User: The target is a thioesterase superfamily protein from Paracoccus.

Target sequence: MTDPTSRDTLEQNWQPIARPGFNELIGPIEFRDDPDGIRFRFLAEAKHRNSRGVVHGGMLMSFADTALGTTIRKGRASRVQATVQLELHFVRPAPMDGFIEMHCRIIRETRNLAFADGDILADGEIVAMARGVWKVLVSKSD

Starting nanobody, numbered sequentially: QVQLQESGGGLVQPGGSLRLSCAASGTIFSTNSMGWYRQAPGKERELVASIFSDDSTDYAESVEGRFTISRDNVKNTLYLQMNSLKPEDTAMYYCRDKNTGSWGQGTQVTVSS

The two are predicted to dock like this:
Amino acid sequence: MTDPTSRDTLEQNWQPIARPGFNELIGPIEFRDDPDGIRFRFLAEAKHRNSRGVVHGGMLMSFADTALGTTIRKGRASRVQATVQLELHFVRPAPMDGFIEMHCRIIRETRNLAFADGDILADGEIVAMARGVWKVLVSKSD
Amino acid sequence: QVQLQESGGGLVQPGGSLRLSCAASGTIFSTNSMGWYRQAPGKERELVASIFSDDSTDYAESVEGRFTISRDNVKNTLYLQMNSLKPEDTAMYYCRDKNTGSWGQGTQVTVSS
């Protein structure tokens, strides 16, 4: 009857990203490992609101940096990485009081660089498009 | 649509070797980053090895020096050569296309005396 990969089961498998500091302040940002990729979300709450009553563009930028960065980090042995470039195109207002989600894609990876993008969605509608570049710091033994 | 099918698992004694294969169907296999992951019962899935778009590689510390990831772009096949196997390597092994996020169904590796 109930498939372990059904929507109801997947909704209960969300896990928080356990990073102290800024991500704790703006979070929780959650992830879920789906068969076709890692998904991310946060619940838009009062702390995320801009003066016009929608989600602040800076929060969407912070969400994208966390989601894309986490996607890259999960595909590598323990490594330090840094954002080199991140750009967003804000295409629709992101509404309050609902989940904002992101689907992330790695465009290209080398040992020292990663290129990734993804769409930020609210209720299935794209509210922003994100793209960026990360530097991966390699160990001395490399 | 990327489809991934692992094979080559089995039962092996400590110190033995196995070679896993992952047959991929897709149009950009040669440029994608690929990885092998493993999951032991009751544990989280963990990265074992990656091969990146430029064919450079990376390994988890626990397997470095014993495992080798490689690929054959003519056959669209990813490999994991596993040497000097230990009981701790017992797990379900999955290949992944890291660009698309797609997973294979897995192949069991059991290392026991």

Advisor: Every structure and outcome here is a model's prediction, not a laboratory measurement.

User: Binder S53, in CDR2, rests against target R108 and hydrogen-bonds to the E109 backbone, while binder D58 touches target A77. Are S53K and D58S tolerated without loss of affinity?

Advisor: No, predicted affinity falls sharply, and the mutant has no reliable pose. Lysine may be too long and too positive beside target R108, though D58S could contribute.

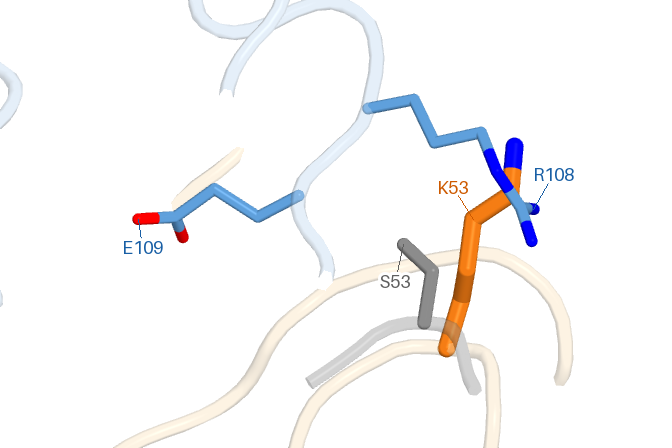
S53K overlaid on the earlier pose near target R108 and E109, with the old side chain gray, the new one orange and target residues blue. In every panel, a dashed line is a polar contact in that particular model; the text goes by what most predictions agree on, which may be fewer bonds.

User: In CDR2, F52 lies against target R76, E109, T110 and R111, and the T57 backbone bonds to R111. What do F52R and T57Y do to complex formation?

Advisor: It is predicted to be disfavoured, with the binder's placement uncertain. A positive charge between two target arginines is a plausible cause.

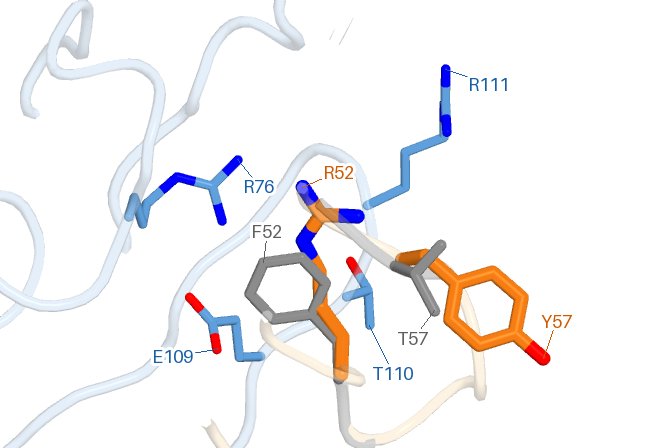
F52R and T57Y with target R76, E109, T110 and R111.

User: Would the binder bind better or worse with S53K, at the target E109 backbone, plus T57S, beside target R111?

Advisor: Much worse, the model predicts, with no dependable pose. Both mutants containing S53K fare badly, which casts suspicion on the lysine.

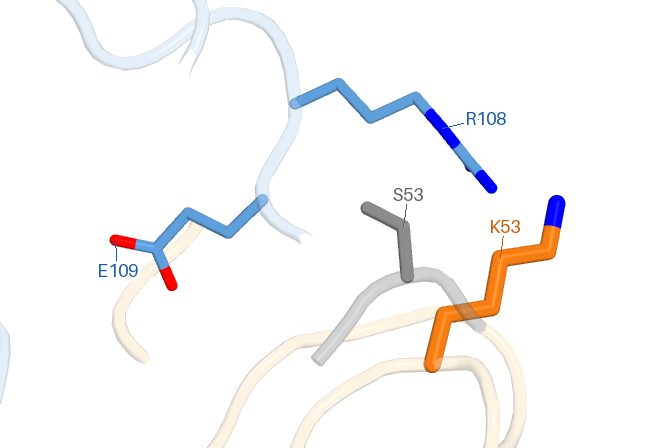
S53K with target R108 and E109.

User: Binder D54 touches target T110, next to the patch F52 covers. How would you classify binding with F52R and D54Q?

Advisor: Greatly decreased in the prediction, and no clear pose emerges. Adding a positive charge while removing a negative one probably suits this arginine-rich surface poorly.

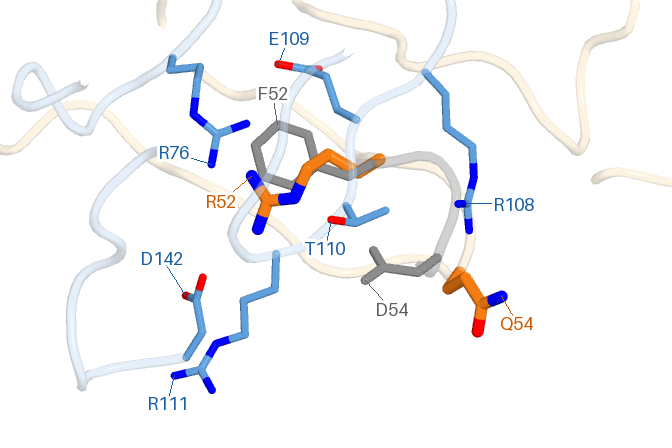
F52R and D54Q with target R76 and R108 through R111.

User: F52Y adds a hydroxyl to that ring, and T100S changes a CDR3 residue that grazes target D36. Are they tolerated?

Advisor: Yes, with predicted affinity about unchanged. Tyrosine keeps the ring's contacts, presumably through its similar shape, and S100 still grazes D36. Binder S33 gains a bond to the target E109 backbone and D58 a salt bridge to target R111, without evident benefit. The starting sequence remains the working design.

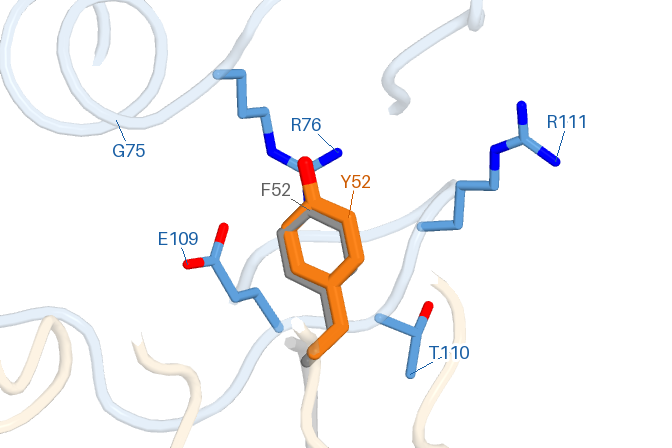
F52Y with target R76, E109, T110 and R111.

User: Binder S56 brushes target R111, and N99, in CDR3, bonds to the target I107 backbone. Predict the effect of S56E and N99D on complex formation.

Advisor: It is predicted to be strongly disfavoured, with no trustworthy pose. Aspartate cannot donate a hydrogen bond as asparagine can, which may matter, but the two mutations are not separated.

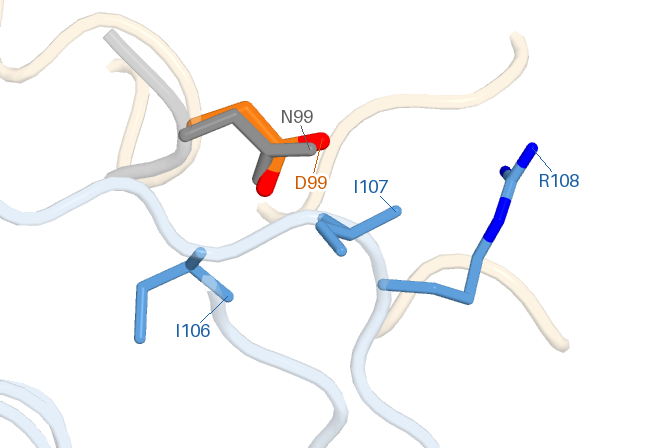
N99D with target I106, I107 and R108.

User: Is binding better or worse after D58N, at target A77, and T100S, at the edge of target D36?

Advisor: Worse, as modelled, and the pose is uncertain. T100S appeared harmless alongside F52Y, so losing the charge of D58 near target arginines is the likelier cause.

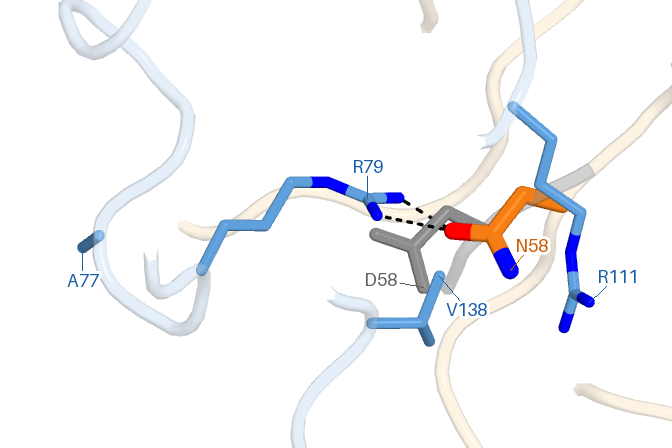
D58N with target A77, R79 and R111.

User: T31, in CDR1, has no steady contact, and R96, in CDR3, only skims target G37 and I38. How do you classify binding with T31S and R96L?

Advisor: Increased, by prediction, so this becomes the working design. Neither new residue makes a lasting contact, although binder K98 now reaches target I106. The contacts do not really explain the gain.

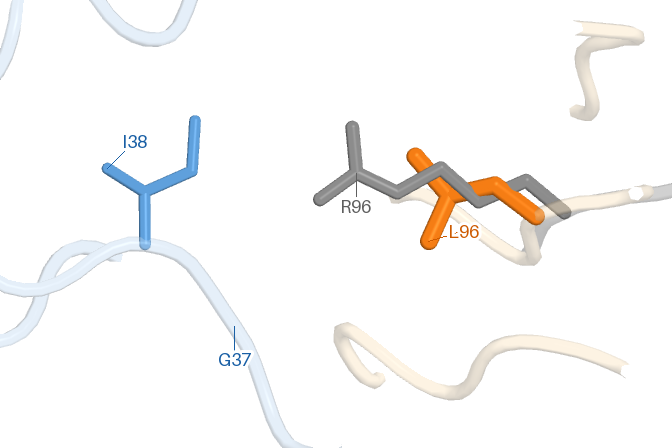
R96L with target G37 and I38.

User: F52L removes the ring lying on target R76 and E109 through R111, and Y59G removes a CDR2 side chain that grazes target A77. Are they tolerated?

Advisor: No, predicted affinity drops. L52 touches only E109, and G59 has no steady contact. Binder S50 and D58 lose their bonds to the target G75 and A77 backbones, despite new bonds from D54 to target R111 and W103 to target D33. Glycine may loosen the strand carrying D58.

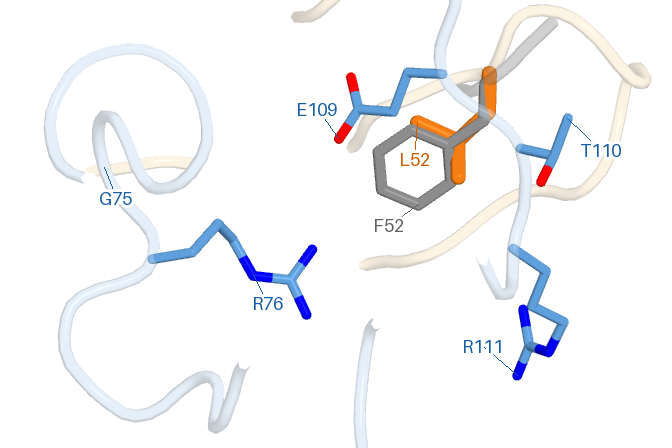
F52L with target R76, E109, T110 and R111.

User: Binder K98 bonds to the target G75 backbone, touches I106 and forms a salt bridge with E109. What happens to complex formation with K98T plus Y59Q, beside target A77?

Advisor: It is predicted to be strongly disfavoured, with no convincing pose. Threonine is probably too short to reach E109, and losing Y59 may add to the cost.

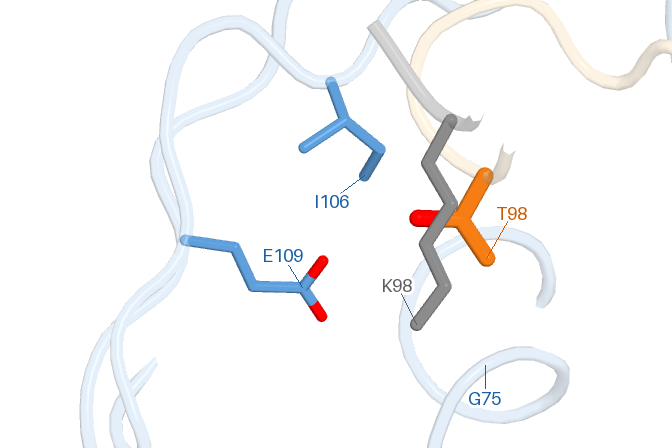
K98T with target G75, I106 and E109.

User: Is binding better or worse if F52L, on the target R76 patch, comes with N99Y, replacing the asparagine bonded to the target I107 backbone?

Advisor: Better, the model predicts, and both mutations enter the working design. Y99 bonds to target R105 and lies against R105 and I107. L52 touches target R76, E109 and T110, and binder D58 gains a salt bridge to R76. The tyrosine's broader contact may help, and leucine is evidently acceptable at 52 in this setting.

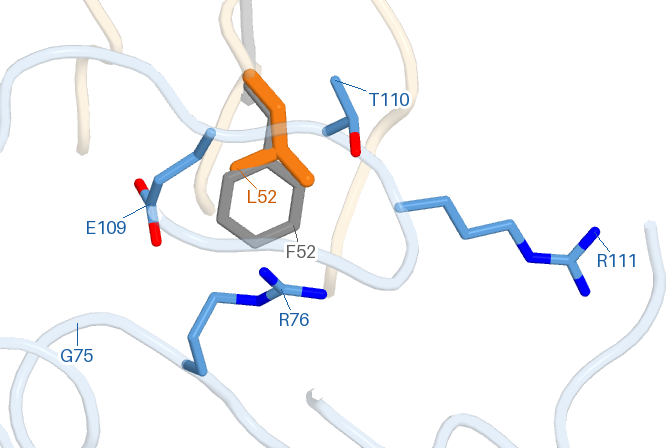
F52L with target R76, E109, T110 and R111.

User: Binder S33, in CDR1, hydrogen-bonds to target E109, which also pairs with K98. Classify binding after S33N and K98E.

Advisor: Greatly decreased in the prediction, with no reliable pose. Glutamate would probably repel E109, and the larger asparagine may disturb a second bond to it.

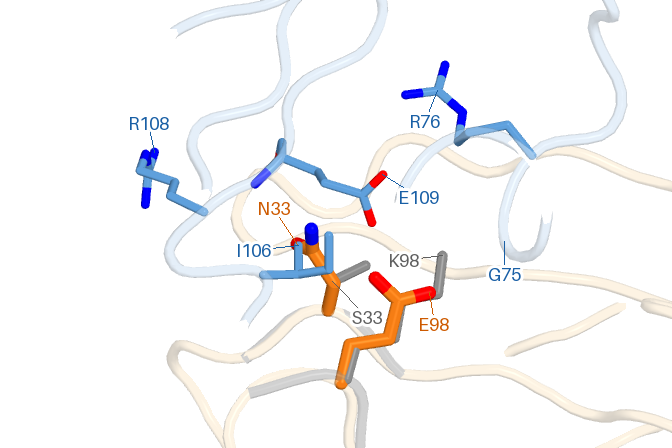
K98E and S33N overlaid on the earlier pose, with target G75, I106 and E109.

User: Binder S53 holds the target E109 backbone, and D54 touches target T110. Are S53G and D54T tolerated?

Advisor: No, predicted affinity falls steeply and the placement is unclear. Glycine removes the serine hydroxyl and adds flexibility, while threonine removes a charge near target arginines. Either could matter.

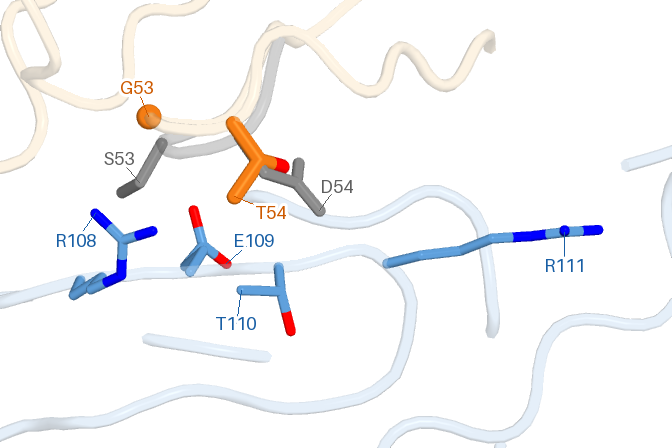
S53G and D54T overlaid on the earlier pose, with target R108 through R111.

User: Binder S50 bonds to the target G75 backbone, and Y59 brushes target A77. Predict complex formation with S50F and Y59V.

Advisor: It is predicted to be strongly disfavoured. F50 lies against target G75 and R76 but cannot make the serine's bond, and V59 has no steady contact. Binder D58 loses its hold on target R76 and A77, perhaps because the bulky ring pushes that region away.

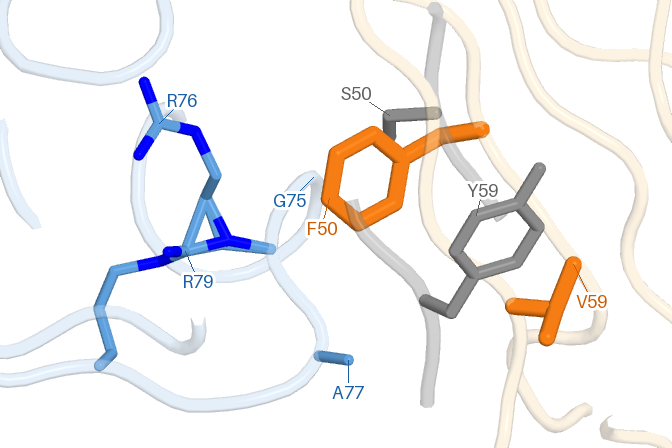
S50F and Y59V with target G75, R76 and A77.

User: Would the binder bind better or worse after D54R, at target T110, and Y59R, near target A77?

Advisor: Far worse, as modelled, with no dependable pose. Two added arginines probably repel the target's own nearby arginines.

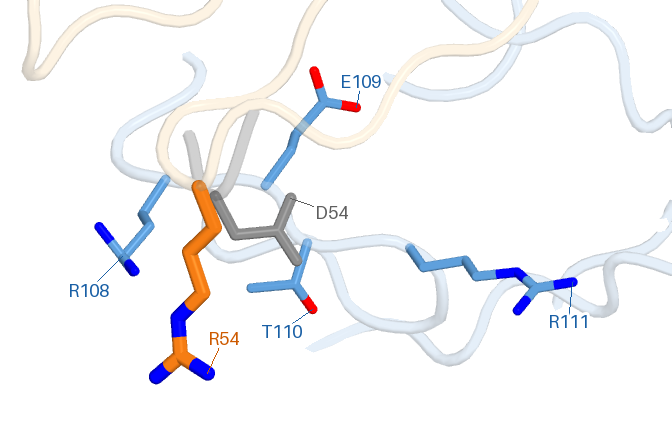
D54R overlaid on the earlier pose, with target R108 through R111.

User: Binder L52 touches target R76, E109 and T110, and Y99 contacts target R105 and I107. Classify binding after L52F and Y99S.

Advisor: Decreased, by prediction. F52 adds contact with target R111, but S99 only bonds to the target I106 backbone, and binder D58 loses its salt bridge to R76. Giving up the larger side chain at 99 may be the main cost.

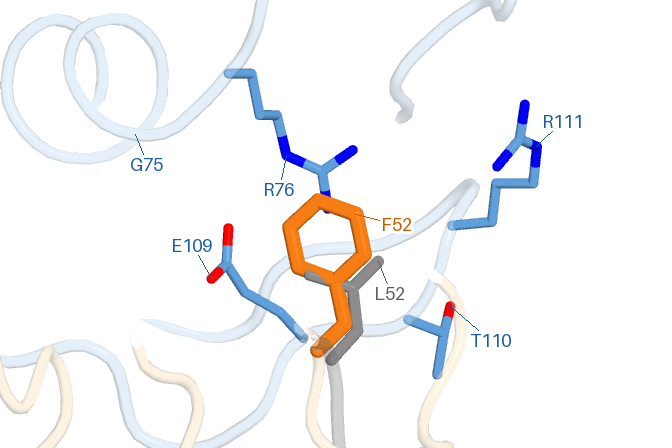
L52F with target R76, E109, T110 and R111.

User: Y99I replaces the tyrosine on target R105 and I107. G101Y adds a ring in CDR3 where glycine shares a backbone bond with target G37. Are they tolerated?

Advisor: Yes, and predicted affinity even improves, so the working design takes both. I99 rests on target I106. Y101 bonds to target D33 and covers P35, D36, G37 and I38, while binder D54 and S56 strengthen their contact with target R111. The new patch plausibly outweighs some lost contacts with target E109 and the I106 backbone.

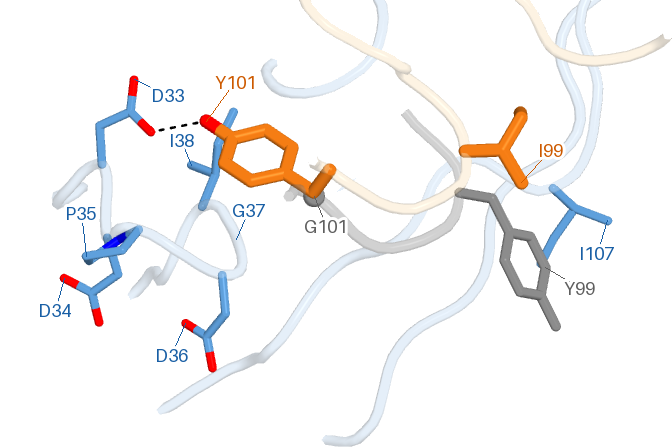
G101Y and Y99I with target D33 through I38 and I107.

User: Binder L52 still touches target R76, E109 and T110, and K98 bonds to the target G75 backbone and pairs with E109. Predict complex formation with L52F and K98H.

Advisor: It is predicted to be favoured, and both are kept. F52 touches the same residues, while H98 rests on G75 and hydrogen-bonds to E109. Binder S33 regains its packing against E109 and S56 bonds to the target R111 backbone, though D58 loses its salt bridge to R76. Histidine may succeed by preserving a bond to E109, but neither mutation can be credited alone.

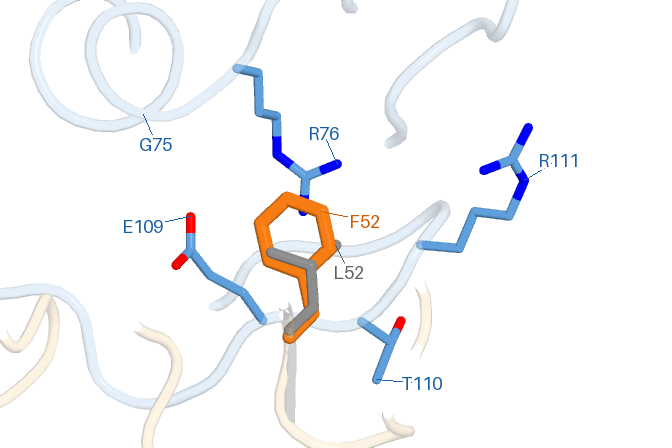
L52F with target R76, E109, T110 and R111.

User: Which design is best overall?

Advisor: The one carrying T31S, R96L, K98H, N99I and G101Y. It has a confidently modelled interface and is predicted to bind far better than the start.

Its sequence: QVQLQESGGGLVQPGGSLRLSCAASGTIFSSNSMGWYRQAPGKERELVASIFSDDSTDYAESVEGRFTISRDNVKNTLYLQMNSLKPEDTAMYYCLDHITYSWGQGTQVTVSS

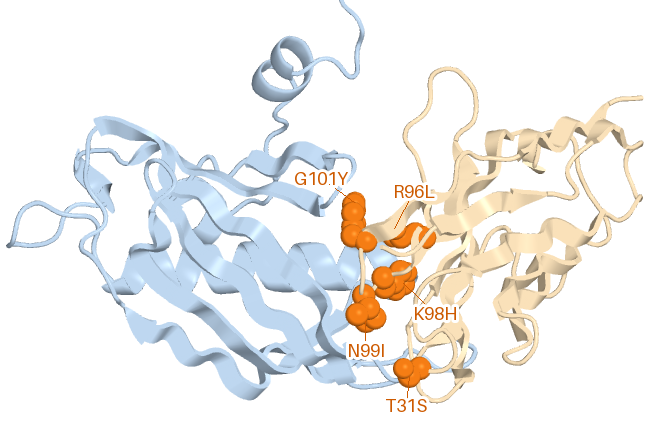
The final complex, with the target pale blue, the binder pale orange and side chains that differ from the start as orange spheres.

User: What does this target want from a binder?

Advisor: The predictions favour surrounding target E109 with hydrogen-bonding partners: binder S33, S53 on its backbone, and histidine or lysine at 98. Beside them, position 52 suits phenylalanine, tyrosine or, in some settings, leucine. A small S50 bonds to the target G75 backbone, framework L47 covers G75 through A77, and D54, S56 and D58 hold the arginine-rich flank through the R111 and A77 backbones. In CDR3, the favoured designs put isoleucine or tyrosine at 99, near target I106 and I107, and tyrosine at 101, over D33 through I38.

The predictions argue against positive charges at 52 through 54, removing the aspartates at 54 and 58, bulk at 50, acidic residues at 98 or 99, and replacing Y59. Because the mutations come in pairs, each of these single-position preferences remains an inference.